Minibinder designs against a Thiobacillus DUF3077 domain-containing protein

Target sequence: MAESNSTQHQSNDRTINFAAPAGPFYRLHDDVTIADIHDQLGARIAQLHAMLCMVTGEGIESFSSWSTEVQGDYLWTCSMMAAECKELMNHV

Starting binder, 89 residues: SLSSEEAKNAGNAEGVMSQYEYLVETNEADPELVKEAIAVITEIEEKLDELMNDENLSDEERKEIMKEIFGLLEELLELMRKIAKKKNQ

Predicted structure:
Amino acid sequence: MAESNSTQHQSNDRTINFAAPAGPFYRLHDDVTIADIHDQLGARIAQLHAMLCMVTGEGIESFSSWSTEVQGDYLWTCSMMAAECKELMNHV
Amino acid sequence: SLSSEEAKNAGNAEGVMSQYEYLVETNEADPELVKEAIAVITEIEEKLDELMNDENLSDEERKEIMKEIFGLLEELLELMRKIAKKKNQ
Repeated sequence: MAESNSTQHQSNDRTINFAAPAGPFYRLHDDVTIADIHDQLGARIAQLHAMLCMVTGEGIESFSSWSTEVQGDYLWTCSMMAAECKELMNHV
Repeated sequence: SLSSEEAKNAGNAEGVMSQYEYLVETNEADPELVKEAIAVITEIEEKLDELMNDENLSDEERKEIMKEIFGLLEELLELMRKIAKKKNQ
């Protein structure tokens, strides 16, 4: 598995920096290509769409019945995905 | 071309983003469309923050904001489709 990891972060990355909505916990690895940016952006937009689709259509009433903490964590995850999409858009 | 139009997608996010990846061969996007997309994402972020942090929202207000966020996400998908289409045209 370690060898099947790409050439980016896989073999010996001793530093993990994060860029998240609340702070700089992640950053793009220096070896990231523009093609990688397009791939990641596409994946995150699709994922964000799926997350929101589940709770804004017929699922909206079920979501509203979840505990406040779970609703908040769900929305926080969506917010982190949106922030990543925004950062990736700056690099296209 | 016919392949570009056939790759267009009528609102399915996975299909839209597959079309985007297929059509962006030059690594360049129209900067005005990118700026517009960033503005839409920023608006989505602001509304998500409102949902997470405003303790005074009624249940109906929360549902309305969630519907607005989904509408903004649909707008973003349309912008991504335009970005892909312009690069192909």

The site was a mostly helical surface of the target, with hydrophobic residues such as I45, L52, L75 and M89 flanked by the polar H38, H49, Q71 and K86. Binder helix 1 initially lay against target H38 to H49, helix 2 ran along target L75 to V92, and helix 3 stretched from target L41 to Q71. All structures and effects here were computed, not measured, by comparing predicted interfaces. Changes refer to binder residues, and each mutant was built on the current lead, at first the starting binder.

Mutant 1. E14R+Y20F+E45D+L48E had a strongly unfavorable predicted effect on binding, and no reliable complex emerged. Binder L48 had rested on target C78 and S79, where glutamate would put a charge in a nonpolar contact. The shorter D45 may have strained the salt bridge to target K86, and F20 lacked the hydroxyl with which tyrosine could hydrogen bond to target H38. E14 had only grazed target A46. No single change could be blamed.

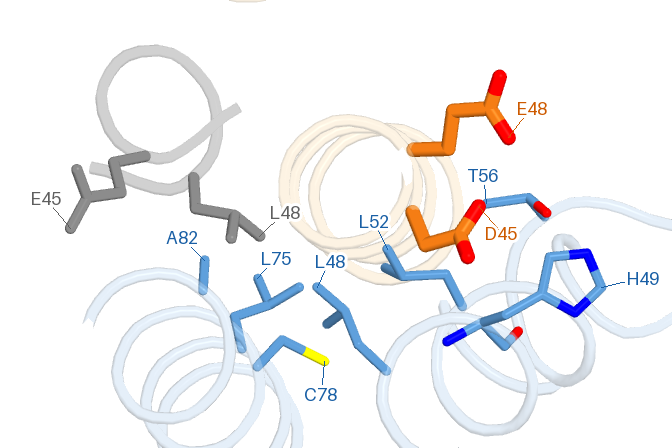
L48E and E45D laid onto the starting pose near target C78 and A82, with old side chains gray, new ones orange and target residues blue. In every panel, a dashed line is a polar contact in that particular model; a bond that most other predictions lack is treated as absent in the text.

Mutant 2. A13Q+I41A, placed in the current lead, shifted predicted binding sharply for the worse and left the pose uncertain. Binder I41 had packed against target A82, C85 and K86, and alanine probably left a gap there. A13 had sat against target H49, where glutamine may have been too large.

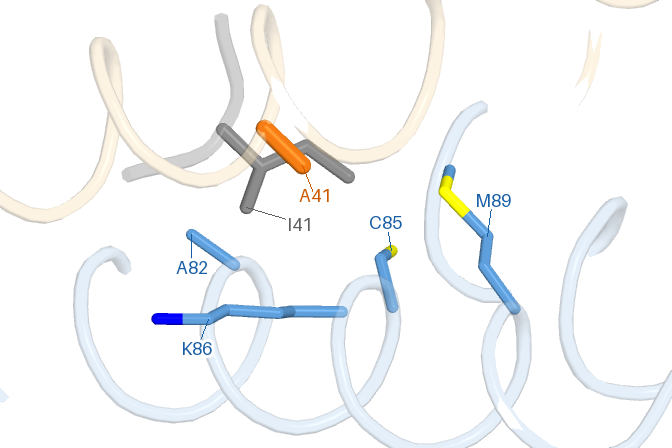
I41A beside target A82, C85, K86 and M89.

Mutant 3. The G11L+L73E variant was predicted to be detrimental. Position 11 had no lasting target contact with either residue. Binder E73 still lay against target L48, H49 and L52, as leucine had, and added a hydrogen bond to the H49 backbone. That bond probably did not repay the cost of burying a carboxylate between leucines.

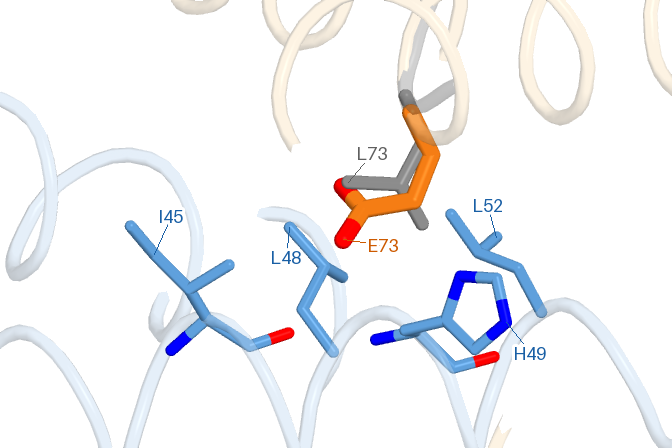
L73E among target I45, L48, H49 and L52.

Mutant 4. For A29L+M52K+K63R+M80R, the computed effect was highly unfavorable, with no dependable pose. Binder M52 had covered target L75 and W76, and M80 had touched target L41, I45 and M89, so positive charges plausibly disrupted these hydrophobic patches. K63R kept the charge that had paired with target E61, while A29L enlarged a loop residue at the fringe of target V92.

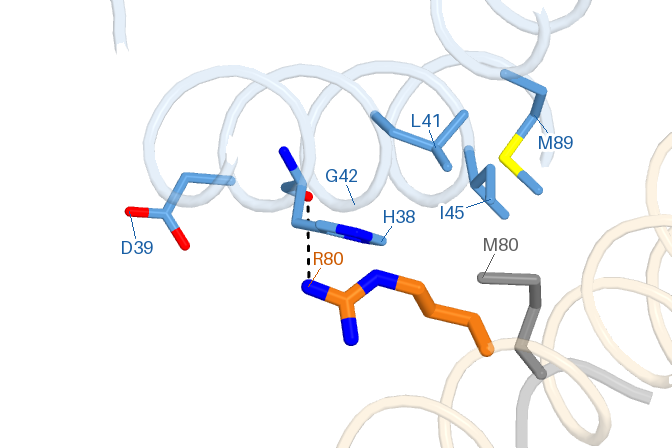
M80R near target H38, L41, I45 and M89.

Mutant 5. T42I+F70R+M80H+A84V shifted predicted binding favorably and became the current lead. Binder H80 kept methionine's packing on target L41 and I45, gave up M89, and both touched and hydrogen bonded to target H38. V84 also reached H38, which alanine had not. R70 retained phenylalanine's contact with target C53 and added a hydrogen bond to T56, while position 42 still only brushed target K86. The pose moved: binder A13 and M17 in helix 1 lost their contacts, A29 met target V92, and A37 and I41 met target M89. New polar bonds alongside retained packing may explain the gain.

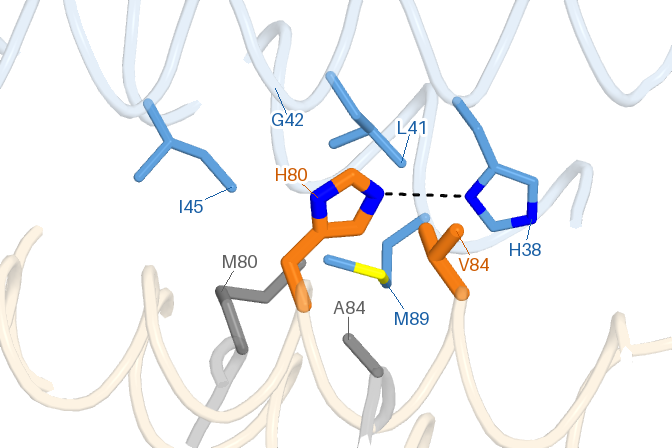
M80H and A84V with target H38, L41, I45 and M89.

Mutant 6. E5V+M66L was judged inconsequential for predicted binding and was not kept. Position 5 stayed clear of the target. Binder M66 had touched target I60 and F63, whereas leucine reached only F63, suggesting some latitude in this hydrophobic contact.

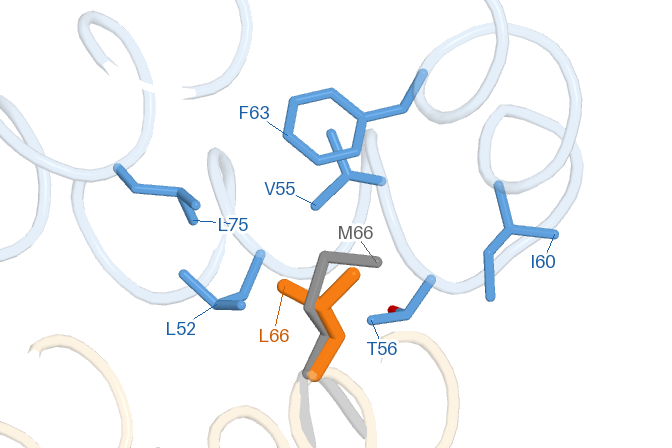
M66L near target V55, I60 and F63.

Mutant 7. H80M+V84A, which restored the starting residues at those positions, was strongly unfavorable for modelled binding. M80 lay on target I45 and M89 without the hydrogen bond to H38, and A84 lost H38 too. The pose moved, bringing helix 1 back against the target and breaking a hydrogen bond from binder E74 to target H49. Since I42 and R70 remained, this isolated H80 and V84 as an important pair, though it did not separate their contributions.

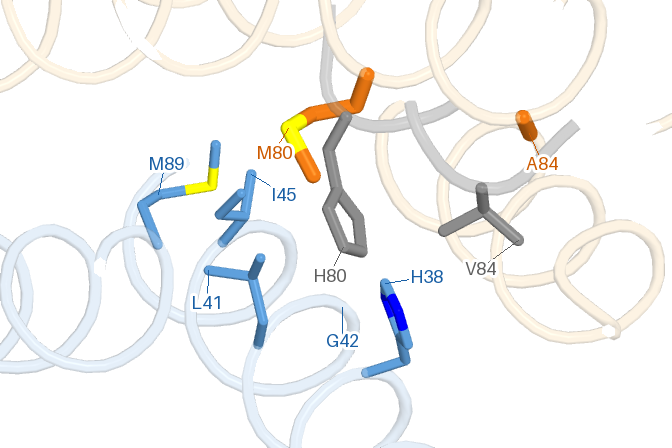
H80M and V84A with target H38, L41, I45 and M89.

Mutant 8. A37V+L77F moved predicted binding steeply downward, and no credible pose was found. Binder A37 had sat against target M89, and L77 against target I45 and H49. Both replacements were hydrophobic but larger, so crowding was a possible cause.

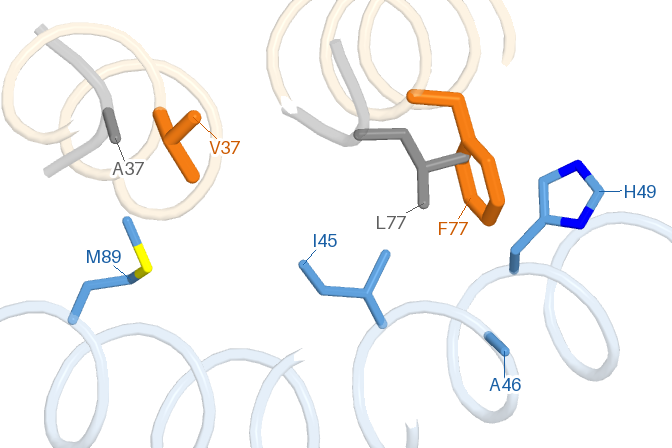
L77F and A37V near target I45, A46, H49 and M89.

Mutant 9. The computed verdict on E28M+L73H was strongly detrimental. Binder H73 kept leucine's contacts with target L48, H49 and L52, and added packing and a backbone hydrogen bond at target I45. However, binder E74 lost its bond to target H49, I41 left target M89, and K67 left target T56. M28 gave up a marginal contact with target V92. As with glutamate, a polar side chain seemed a poor substitute for L73.

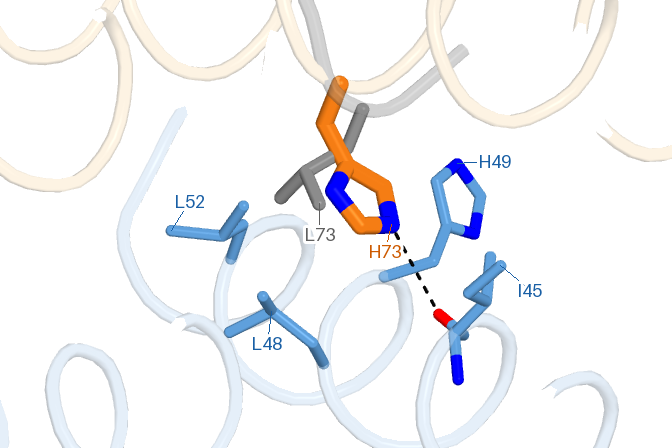
L73H among target I45, L48, H49 and L52.

Mutant 10. Y22E+E28D+R70K+H80L had a very unfavorable predicted effect and gave no trustworthy complex. Leucine could not reproduce the hydrogen bond from binder H80 to target H38, and lysine may not have matched arginine's reach to target T56. Y22 and E28 had made little or no target contact, making positions 70 and 80 the likelier causes.

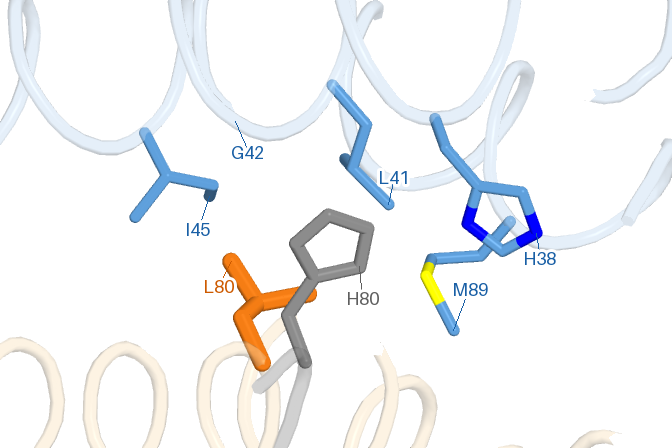
H80L beside target H38, L41, I45 and M89.

Mutant 11. E5V+I83L left predicted binding about where it was, and the lead stood. Binder I83 had skimmed target H38 and M89. Leucine settled more fully on M89, but binder I41 lost that same partner, perhaps an even trade. V5 again made no steady contact.

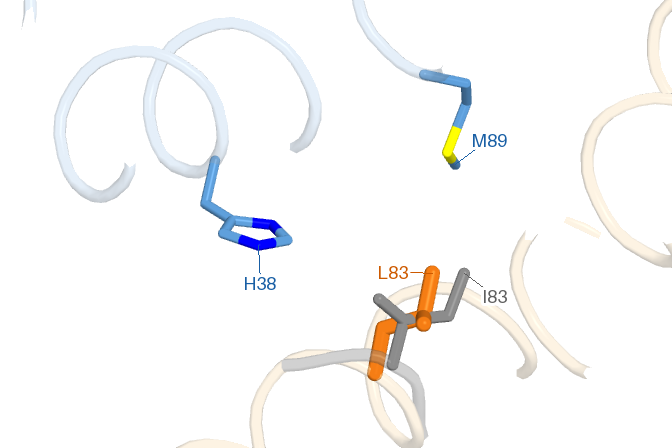
I83L beside target H38 and M89.

Mutant 12. A37L+I41Q+R70Q+L73I came out as severely detrimental in prediction, without a well-defined pose. Glutamine put a polar group where binder I41 had packed on target A82, C85, K86 and M89, and it shortened the side chain that had reached target T56 from position 70. L37 added bulk beside target M89, and I73 altered the branching next to target L48 and L52. Any of these could have contributed.

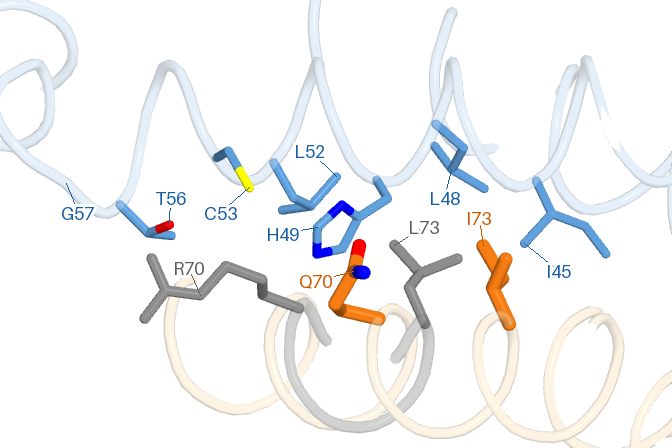
R70Q and L73I laid onto the lead's pose near target L48, H49, L52, C53 and T56.

Mutant 13. The expected effect of A29L+I38Q+L48M+V84A on binding was strongly unfavorable. Binder L29 lost alanine's contact with target V92, and A84 scarcely reached target H38. Q38 still touched target M89, and M48 still touched target C78 and S79. Elsewhere, binder R62 lost its hydrogen bond to target Q71, and K87 left target H38. The result was consistent with a role for V84 but did not isolate it.

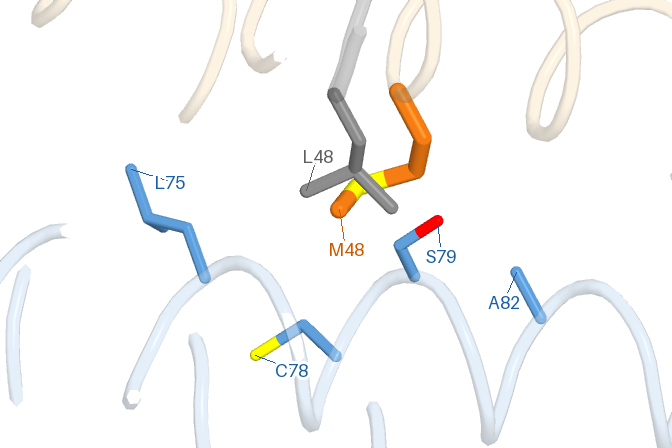
L48M near target L75, C78, S79 and A82.

Mutant 14. I38V+L48V+R70N+L77V, introduced into the current lead, greatly worsened predicted binding, and the pose could not be assigned. Every change shortened a contacting side chain: I38 on target M89, L48 on target C78 and S79, R70 on target C53 and T56, and L77 on target I45 and H49. Together they probably left the interface underfilled.

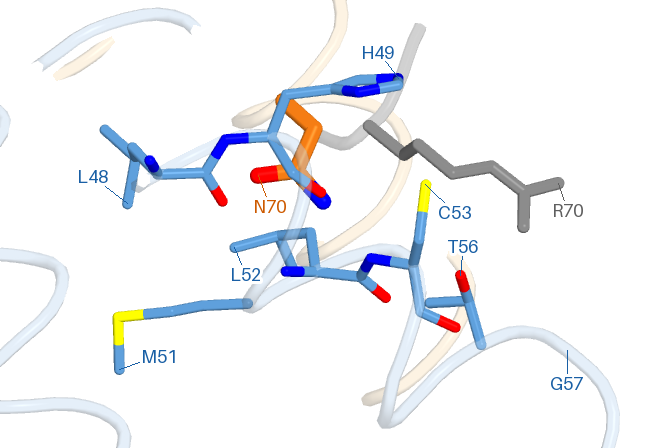
R70N laid onto the lead's pose near target L52, C53, T56 and G57.

Mutant 15. Y22I+E25K+R62Y+I69M was rated highly detrimental to modelled binding. Binder Y62 packed on target F63 but lacked arginine's hydrogen bond to target Q71, a possible cause. M69 kept isoleucine's contact with target L52, and positions 22 and 25 stayed off the target. Binder I41 also lost target M89, and K67 lost target T56.

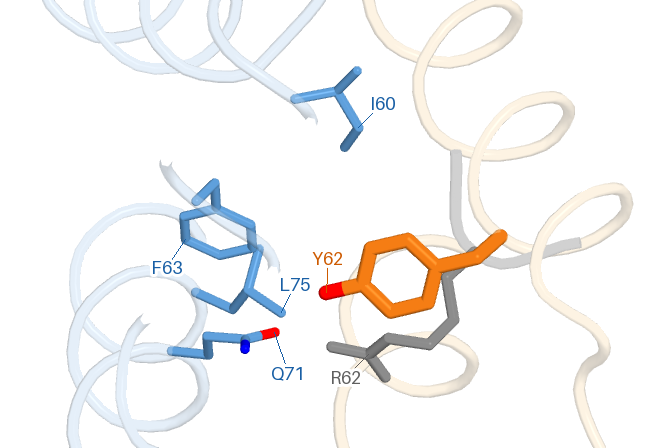
R62Y near target I60, F63, Q71 and L75.

Mutant 16. E28D+K85E had an essentially neutral predicted effect and was not carried forward. Binder D28 lost glutamate's faint contact with target V92, and position 85 touched the target with neither charge. The pose shifted and binder V34 met target M89, to no evident benefit.

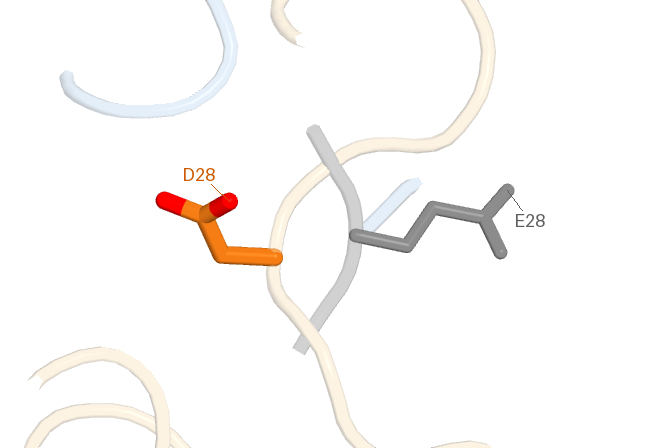
E28D with the previous binder laid onto the new pose and no target residue near enough to draw.

Mutant 17. A37F+I41T+M52A+E74K pushed predicted binding far in the unfavorable direction. Binder F37 extended beyond target M89 to L41, I45 and C85. However, T41 kept only target K86 of isoleucine's partners, A52 held target L75 but lost W76, and K74 lost glutamate's packing and hydrogen bond with target H49. These losses apparently outweighed anything the added ring offered.

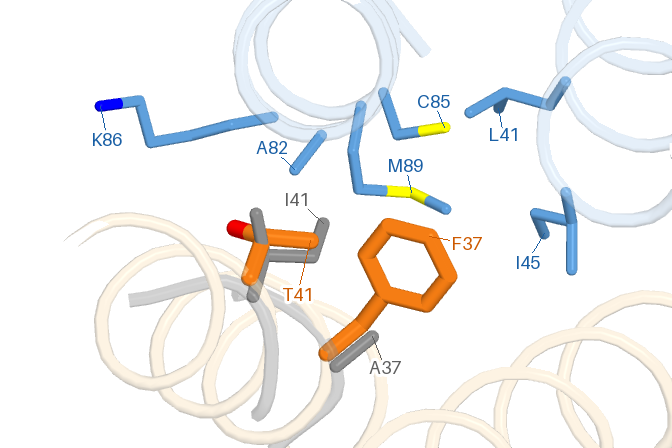
I41T and A37F near target L41, I45, A82, C85, K86 and M89.

Mutant 18. The K67E+K87Q variant was predicted to be beneficial and became the current lead. Binder E67 kept lysine's packing on target T56 and added a hydrogen bond to the backbone of G57, a loop residue whose NH could suit a carboxylate. Q87 hydrogen bonded to target H38, which lysine had merely touched. The new bonds may have outweighed the loss of the salt bridge from binder K63 to target E61, though neither change was tried alone.

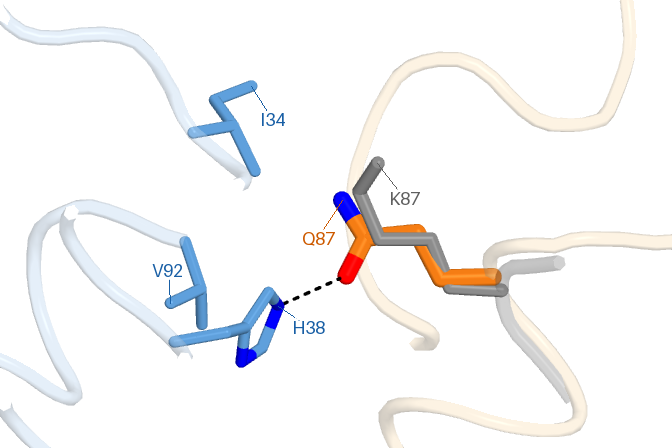
K87Q near target I34, H38 and V92.

The best design overall was mutant 18, which carried T42I+K67E+F70R+M80H+A84V+K87Q. It had a confidently modelled interface and better predicted binding than the starting binder.

Final sequence: SLSSEEAKNAGNAEGVMSQYEYLVETNEADPELVKEAIAVIIEIEEKLDELMNDENLSDEERKEIMEEIRGLLEELLELHRKIVKKQNQ

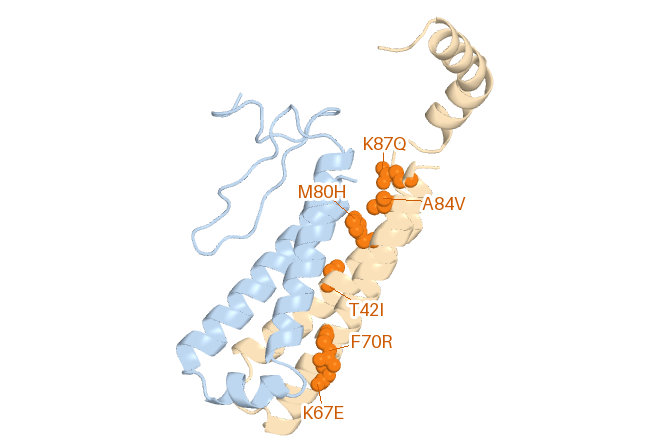
The final complex, with the target pale blue, the binder pale orange and side chains that differ from the start as orange spheres.

The predictions favored a hydrophobic center supplied by binder helices 2 and 3. Binder I41 covered target A82, C85, K86 and M89, L48 covered target C78 and S79, and M52 covered target L75 and W76. Binder L73 and L77 lay along target I45 to L52. Medium-sized nonpolar side chains suited these positions, with a small alanine at 37 beside target M89.

Around that center, the predictions favored hydrogen bonding side chains. Target H38 was best served by binder H80 and Q87, with V84 packed alongside. The target T56 and G57 loop took binder R70 and E67. Binder E74, R62 and E45 paired with target H49, Q71 and K86, respectively.

Mutants that put charged or polar groups in the center, shortened its side chains, or enlarged positions 37 and 77 all had worse predicted binding, even when they gained a hydrogen bond. Most combined several changes, so these preferences were inferences rather than single-residue rules. The changes tried at binder positions 5, 66, 83 and 85, along with E28D, were tolerated in their neutral combinations but brought no predicted gain.